Designing a minibinder against 3-mercaptopyruvate sulfurtransferase

The surface that the binder covers on 3-mercaptopyruvate sulfurtransferase from Bacillales consists of a helix near the amino terminus, the loop that follows it, and a second loop from much further along the chain. It mixes nonpolar and aromatic side chains with charged ones. A minibinder of 64 residues lays two helices across it.

Target sequence: MKSIVSKRWLLARLYEPDIIIADCRSVLGQAGAGRTEFNEDHIPGAIHFDLEEDLTAPLGEHGGRHPLPDVDTLAARLSRAGINAGSRIVAYDDQGGMMASRFWWLLRYLGHEQVYVLEESYSAWKEAKFPVTADQPIRIPSTFVANIQPQMLTSMKEVQRISEASVPVGSYIGFSPILIDSRERPRYLGLEEPIDQAAGHIPGAVNFFWKEVLDEKGAFKNAEQLKQHFSDLDQDAEIIVYCGSGVSACPNVLALNEAGFSNVRLYPGSWSDWISYEENPVATGEE

Starting binder sequence: SRAEKLLKIIIALQKILKILVDYDEENPDASEEEKEENEEYIQVVLVTLEKVIEMYQEAIKKSQ

Every structure and every change in binding described here is a computer prediction, and none has been measured in the lab. In each round a script makes one or more substitutions in the template, meaning the best design so far. Substitutions always refer to the binder.

Round 1 makes p.Leu17Tyr in the first helix. With this substitution, the binder is predicted to hold the target far less strongly. Leu17 rests against the target's Leu11 and Ala12, whereas the tyrosine variant cannot be placed on the target with confidence. A plausible reading is that this nonpolar spot has no room for a large ring with a hydroxyl tip. The starting design remains the template.

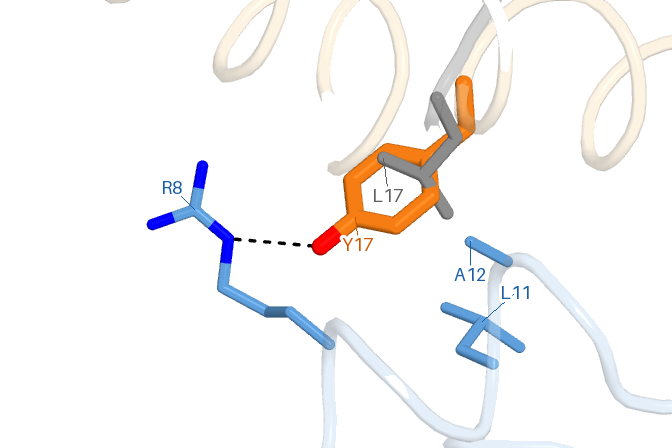
The p.Leu17Tyr site, with the old side chain in gray, the new one in orange, and target Arg8, Leu11 and Ala12 in blue. Only one of the repeated predictions is pictured each time, with dashes for its possible hydrogen bonds; the text goes by what most predictions agree on, which may be fewer bonds.

In round 2, p.Gln14Leu is likely a large improvement in predicted binding. Gln14, on the first helix, lies against target Ala12, Arg13 and Tyr15 and hydrogen bonds to the Tyr15 backbone. Leucine gives up that bond and settles against target Leu11 and Tyr15. Elsewhere, binder Lys18 gains contact with target Ala12, while binder Leu7, Ile10 and Ile53 lose touch with target Tyr15. Burying a polar amide means stripping away its water, so a well-fitted hydrocarbon may be worth more here than the hydrogen bond. This variant becomes the template.

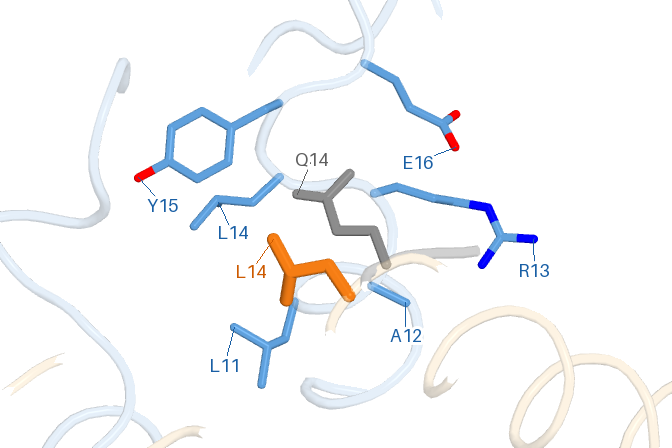
The p.Gln14Leu site with target Leu11, Ala12, Arg13 and Tyr15.

Round 3 pairs p.Leu17Ile with p.Ile42Thr. As modelled, this variant may well bind about as tightly as the template. Isoleucine at 17 keeps the contact with target Ala12 but loses Leu11, and threonine at 42, on the second helix, leans on target Arg8 as isoleucine does. Both positions seem to tolerate these modest changes, at least together, but neither substitution is kept.

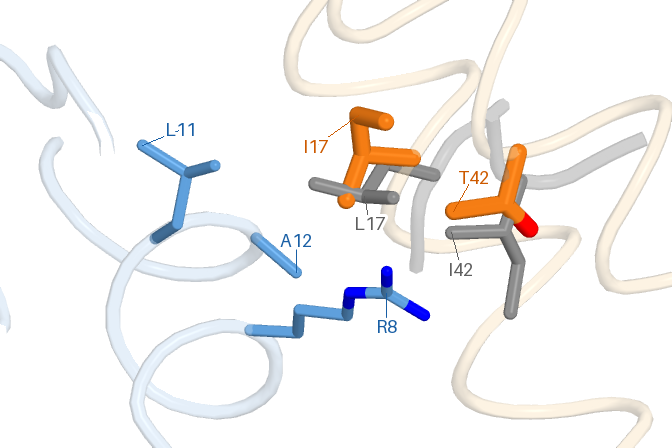
The p.Leu17Ile and p.Ile42Thr sites with target Arg8, Leu11 and Ala12.

Round 4 tries p.Leu14Phe. According to the prediction, the variant binds far worse than the template. Phenylalanine touches the same target residues as leucine, Leu11 and Tyr15, but the binder's Leu46, Leu49 and Glu50 lose their respective contacts with target Phe130, Leu11 and Lys129. The bulkier ring may prop the second helix away from the surface. Leucine stays at 14.

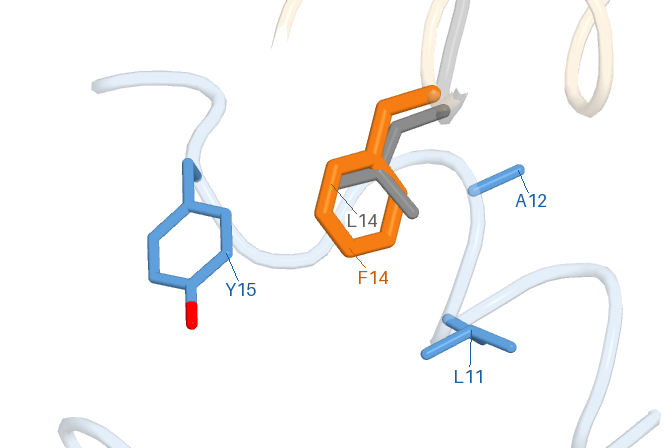
The p.Leu14Phe site with target Leu11, Ala12 and Tyr15.

If the binder receives p.Asp22Trp and p.Glu50Pro, as in round 5, it is expected to bind much less strongly. Asp22, on the first helix, forms a salt bridge with target Arg13, and tryptophan finds no lasting partner in its place. Proline at 50 still touches target Lys129, but it lacks a backbone amide hydrogen and may distort the second helix. Either change could account for the loss, and both are dropped.

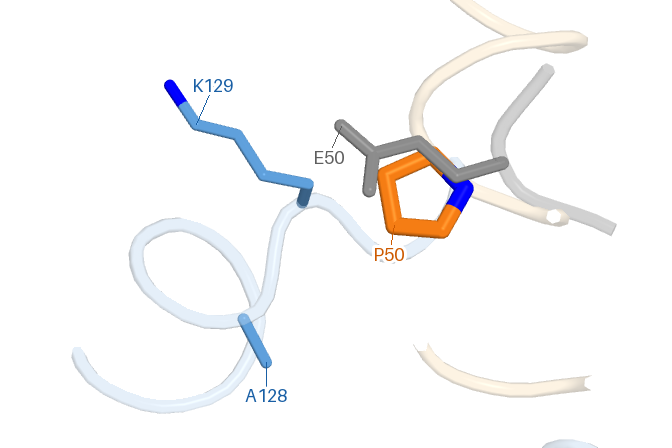
The p.Glu50Pro site with target Ala128 and Lys129.

In round 6, p.Val21Ile with p.Ile53Val is likely a setback for modelled binding. Position 21 on the first helix still meets target Arg8, and position 53 on the second still meets target Pro131. One side chain gains a carbon and the other loses one, but the unchanged contacts do not explain the result. The template stands.

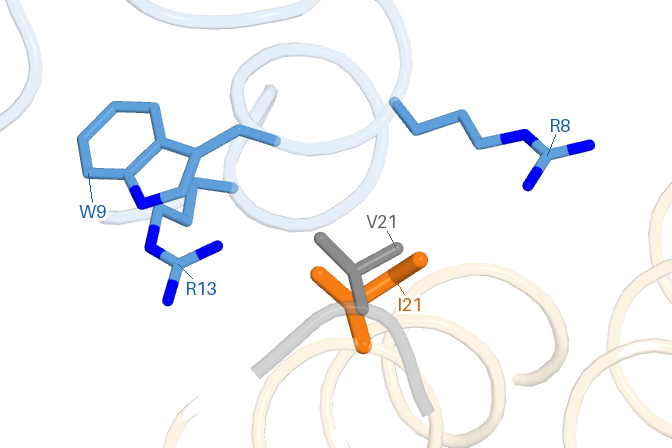
The p.Val21Ile site with target Arg8, Trp9 and Arg13.

Round 7 combines p.Lys18Asn and p.Glu39Asp. On the computed evidence, this variant may well bind far less tightly than the template. Lys18, on the first helix, lies along target Ala12 and Arg13 and forms a salt bridge with target Glu16, despite the like charge of Arg13 nearby. Binder Glu39, on the second helix, pairs with target Arg8. The variant has no reliable bound arrangement, perhaps because asparagine lacks the charge for one bridge and aspartate the reach for the other. It is set aside.

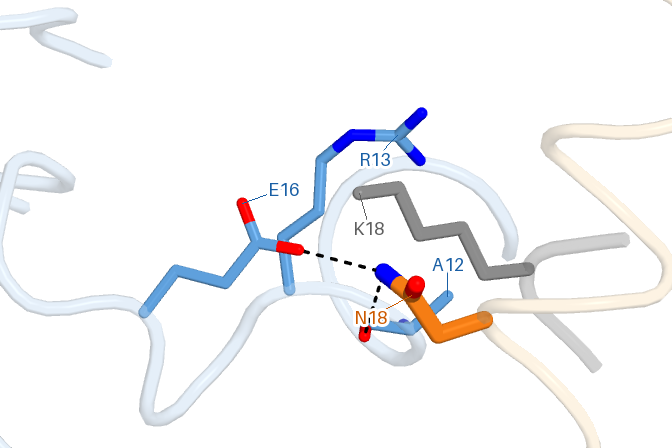
The p.Lys18Asn site with target Ala12, Arg13 and Glu16.

Round 8 makes p.Asp22Thr and p.Glu39Lys, and the prediction has this variant binding far worse than the template. The acids that pair with target Arg13 and Arg8 are both gone, and no convincing complex emerges. Lysine would also bring a positive charge toward Arg8, so repulsion may add to the lost attraction. The template keeps both acids.

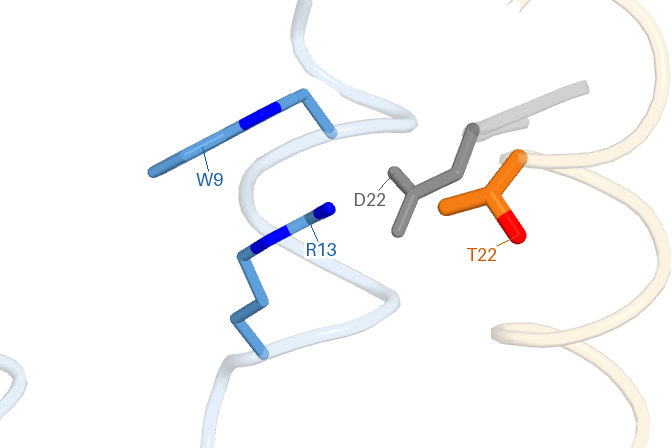
The p.Asp22Thr site with target Trp9 and Arg13.

If the binder takes p.Glu25Asp, in round 9, it is predicted to bind about as strongly as before. In the template, Glu25 of the first helix only grazes target Trp9. Aspartate forms a salt bridge with target Lys2, as Glu25 does in the starting design. An ion pair at the rim, where water competes for both charges, may simply be worth little. The substitution is not carried forward.

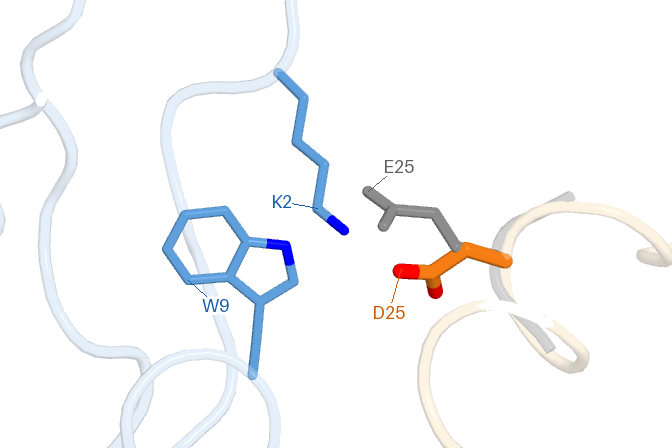
The p.Glu25Asp site with target Lys2 and Trp9.

In round 10, p.Leu14Tyr with p.Lys18Glu is likely a large setback in computed binding. Leu14 normally nestles against target Leu11 and Tyr15, and Lys18 pairs with target Glu16, but this variant cannot be positioned reliably. Tyrosine may crowd position 14 as phenylalanine seems to. Glutamate at 18 could attract target Arg13, yet it would also repel Glu16. The effects cannot be separated, and the template is unchanged.

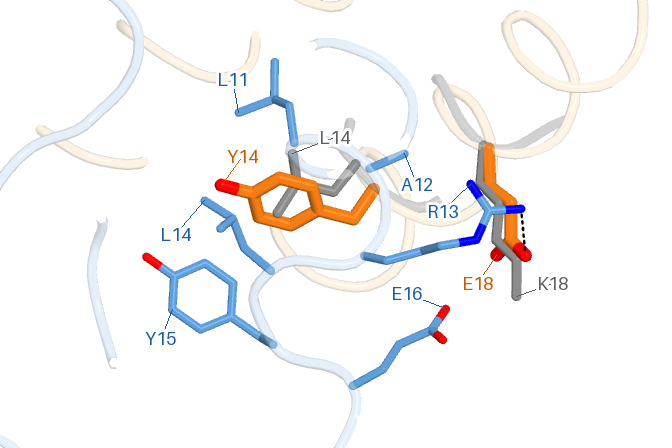
The p.Leu14Tyr and p.Lys18Glu sites with target Leu11, Ala12, Arg13, Tyr15 and Glu16.

Round 11 brings p.Lys18Arg and p.Asp22Asn. Taken as modelled, the variant may well bind much less tightly than the template. Arginine keeps the salt bridge to target Glu16 and the contact with Ala12, but lies against Glu16 in place of Arg13. Asparagine replaces the salt bridge to target Arg13 with a hydrogen bond, and binder Glu25 gains a hydrogen bond to target Trp9. Losing a negative charge among these positive side chains may be the cost, though the arginine could also be responsible. Neither is retained.

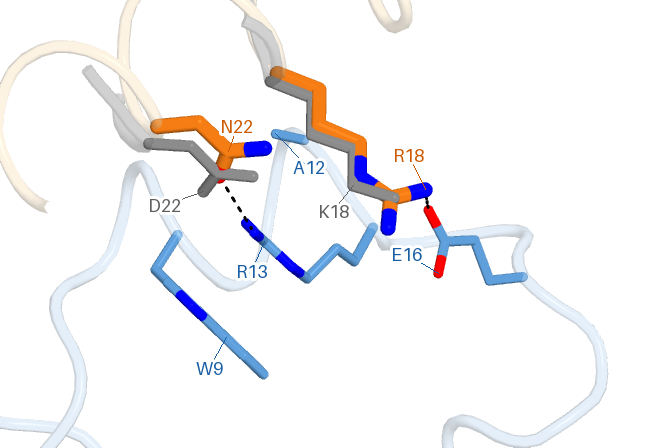
The p.Lys18Arg and p.Asp22Asn sites with target Trp9, Ala12, Arg13 and Glu16.

Round 12 changes the second helix with p.Glu39Ile and p.Leu46His. According to the prediction, binding is far worse than the template's. Isoleucine cannot reproduce the salt bridge from Glu39 to target Arg8, and histidine puts a polar ring where Leu46 meets target Phe130. The variant's placement is too uncertain to show new contacts, so both explanations remain inferences. It is discarded.

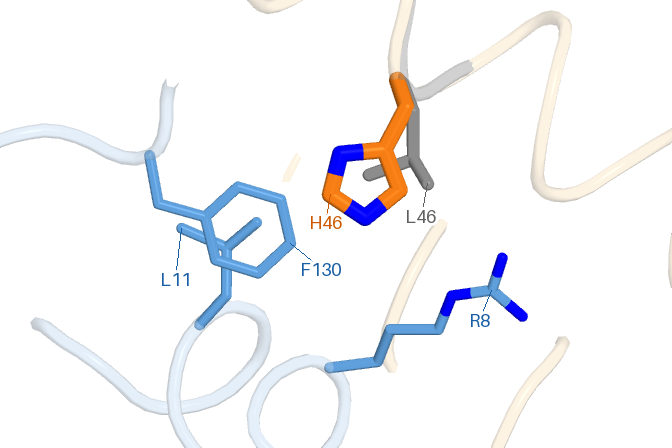
The p.Leu46His site, with the variant laid onto the earlier design's pose, beside target Arg8, Leu11 and Phe130.

Given p.Gln43Glu in round 13, the binder is expected to hold the target about as strongly as the template does. Gln43, on the second helix, only brushes target Arg8, whereas glutamate forms a salt bridge with it. That arginine already has a partner in binder Glu39, which may be why a second acid adds little. The template keeps Gln43.

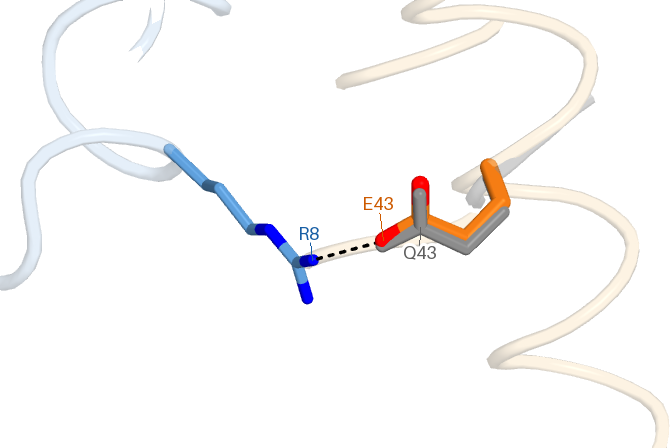
The p.Gln43Glu site with target Arg8.

In round 14, p.Leu7Phe with p.Tyr41Lys is likely an improvement in predicted binding. Leu7, on the first helix, has no stable target contact in the template. Phenylalanine reaches target Tyr15, and binder Ile11 now meets that ring too. Position 41, on the second helix, makes no lasting contact as either tyrosine or lysine. The added packing around Tyr15 is the more visible explanation, although neither substitution is tested alone. Both enter the template.

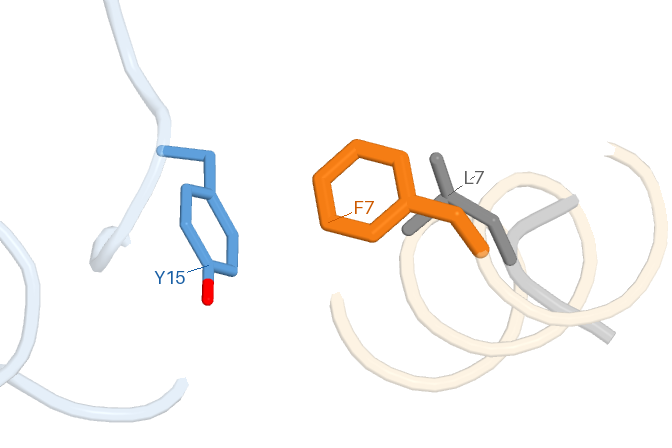
The p.Leu7Phe site with target Tyr15.

Round 15 joins p.Val21Gln and p.Glu39Thr. As computed, this variant may well bind far less tightly than the new template. Both original residues engage target Arg8, Val21 through nonpolar contact and Glu39 through charge. With neutral polar side chains in their places, no trustworthy complex forms, possibly because both holds on the arginine weaken at once. The template stays as it is.

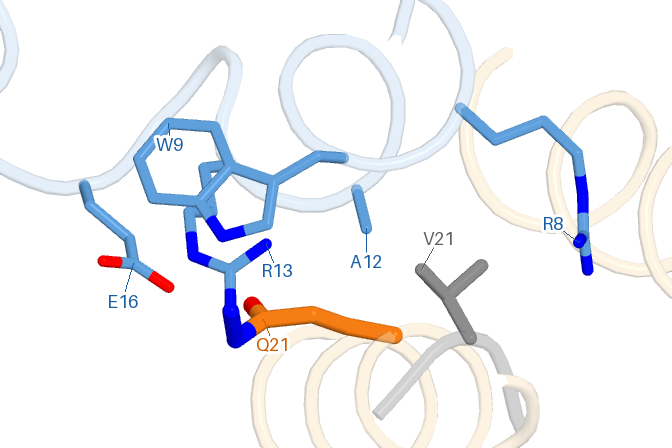
The p.Val21Gln site with target Arg8, Trp9, Ala12 and Arg13.

The best design overall is that of round 14, carrying p.Leu7Phe, p.Gln14Leu and p.Tyr41Lys. It is predicted to bind far better than the starting design, and its interface is modelled with confidence.

Final binder sequence: SRAEKLFKIIIALLKILKILVDYDEENPDASEEEKEENEEKIQVVLVTLEKVIEMYQEAIKKSQ

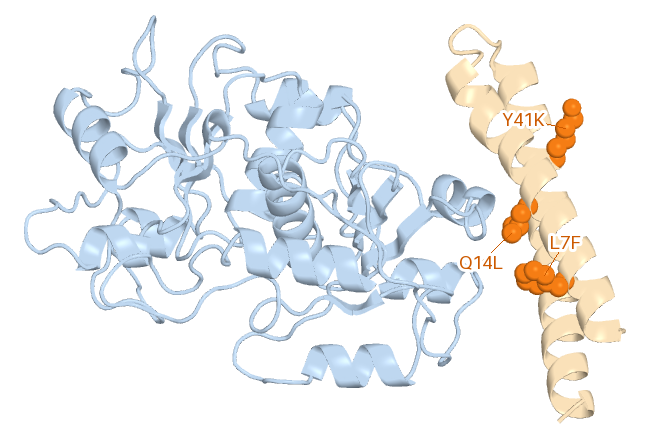
The whole final complex, with the target in pale blue, the binder in pale orange, and side chains that differ from the start as orange spheres.

Against this target, the predictions favor a nonpolar center of closely fitted side chains. Leucines at binder positions 14, 17 and 49 together cover target Leu11, Ala12 and Tyr15, with the clearest evidence at 14. Binder Phe7 and Ile11 extend the cover over Tyr15, while binder Leu46, Glu50 and Ile53 meet the target loop from Lys129 to Pro131. An aromatic ring appears welcome at 7, but those tried at 14 and 17 are disfavored.

Around that center, the predictions favor complementary charges: binder Lys18 for target Glu16, Asp22 for target Arg13, and Glu39 for target Arg8, which binder Val21 and Ile42 also flank. Every variant that alters one of these charged binder residues is predicted to bind far worse, even when the change is conservative, although each such variant carries a second substitution. Extra salt bridges from positions 25 and 43 bring no clear predicted gain. The changes to avoid are those that crowd the center or that shorten, neutralize or reverse the charged side chains at 18, 22 and 39.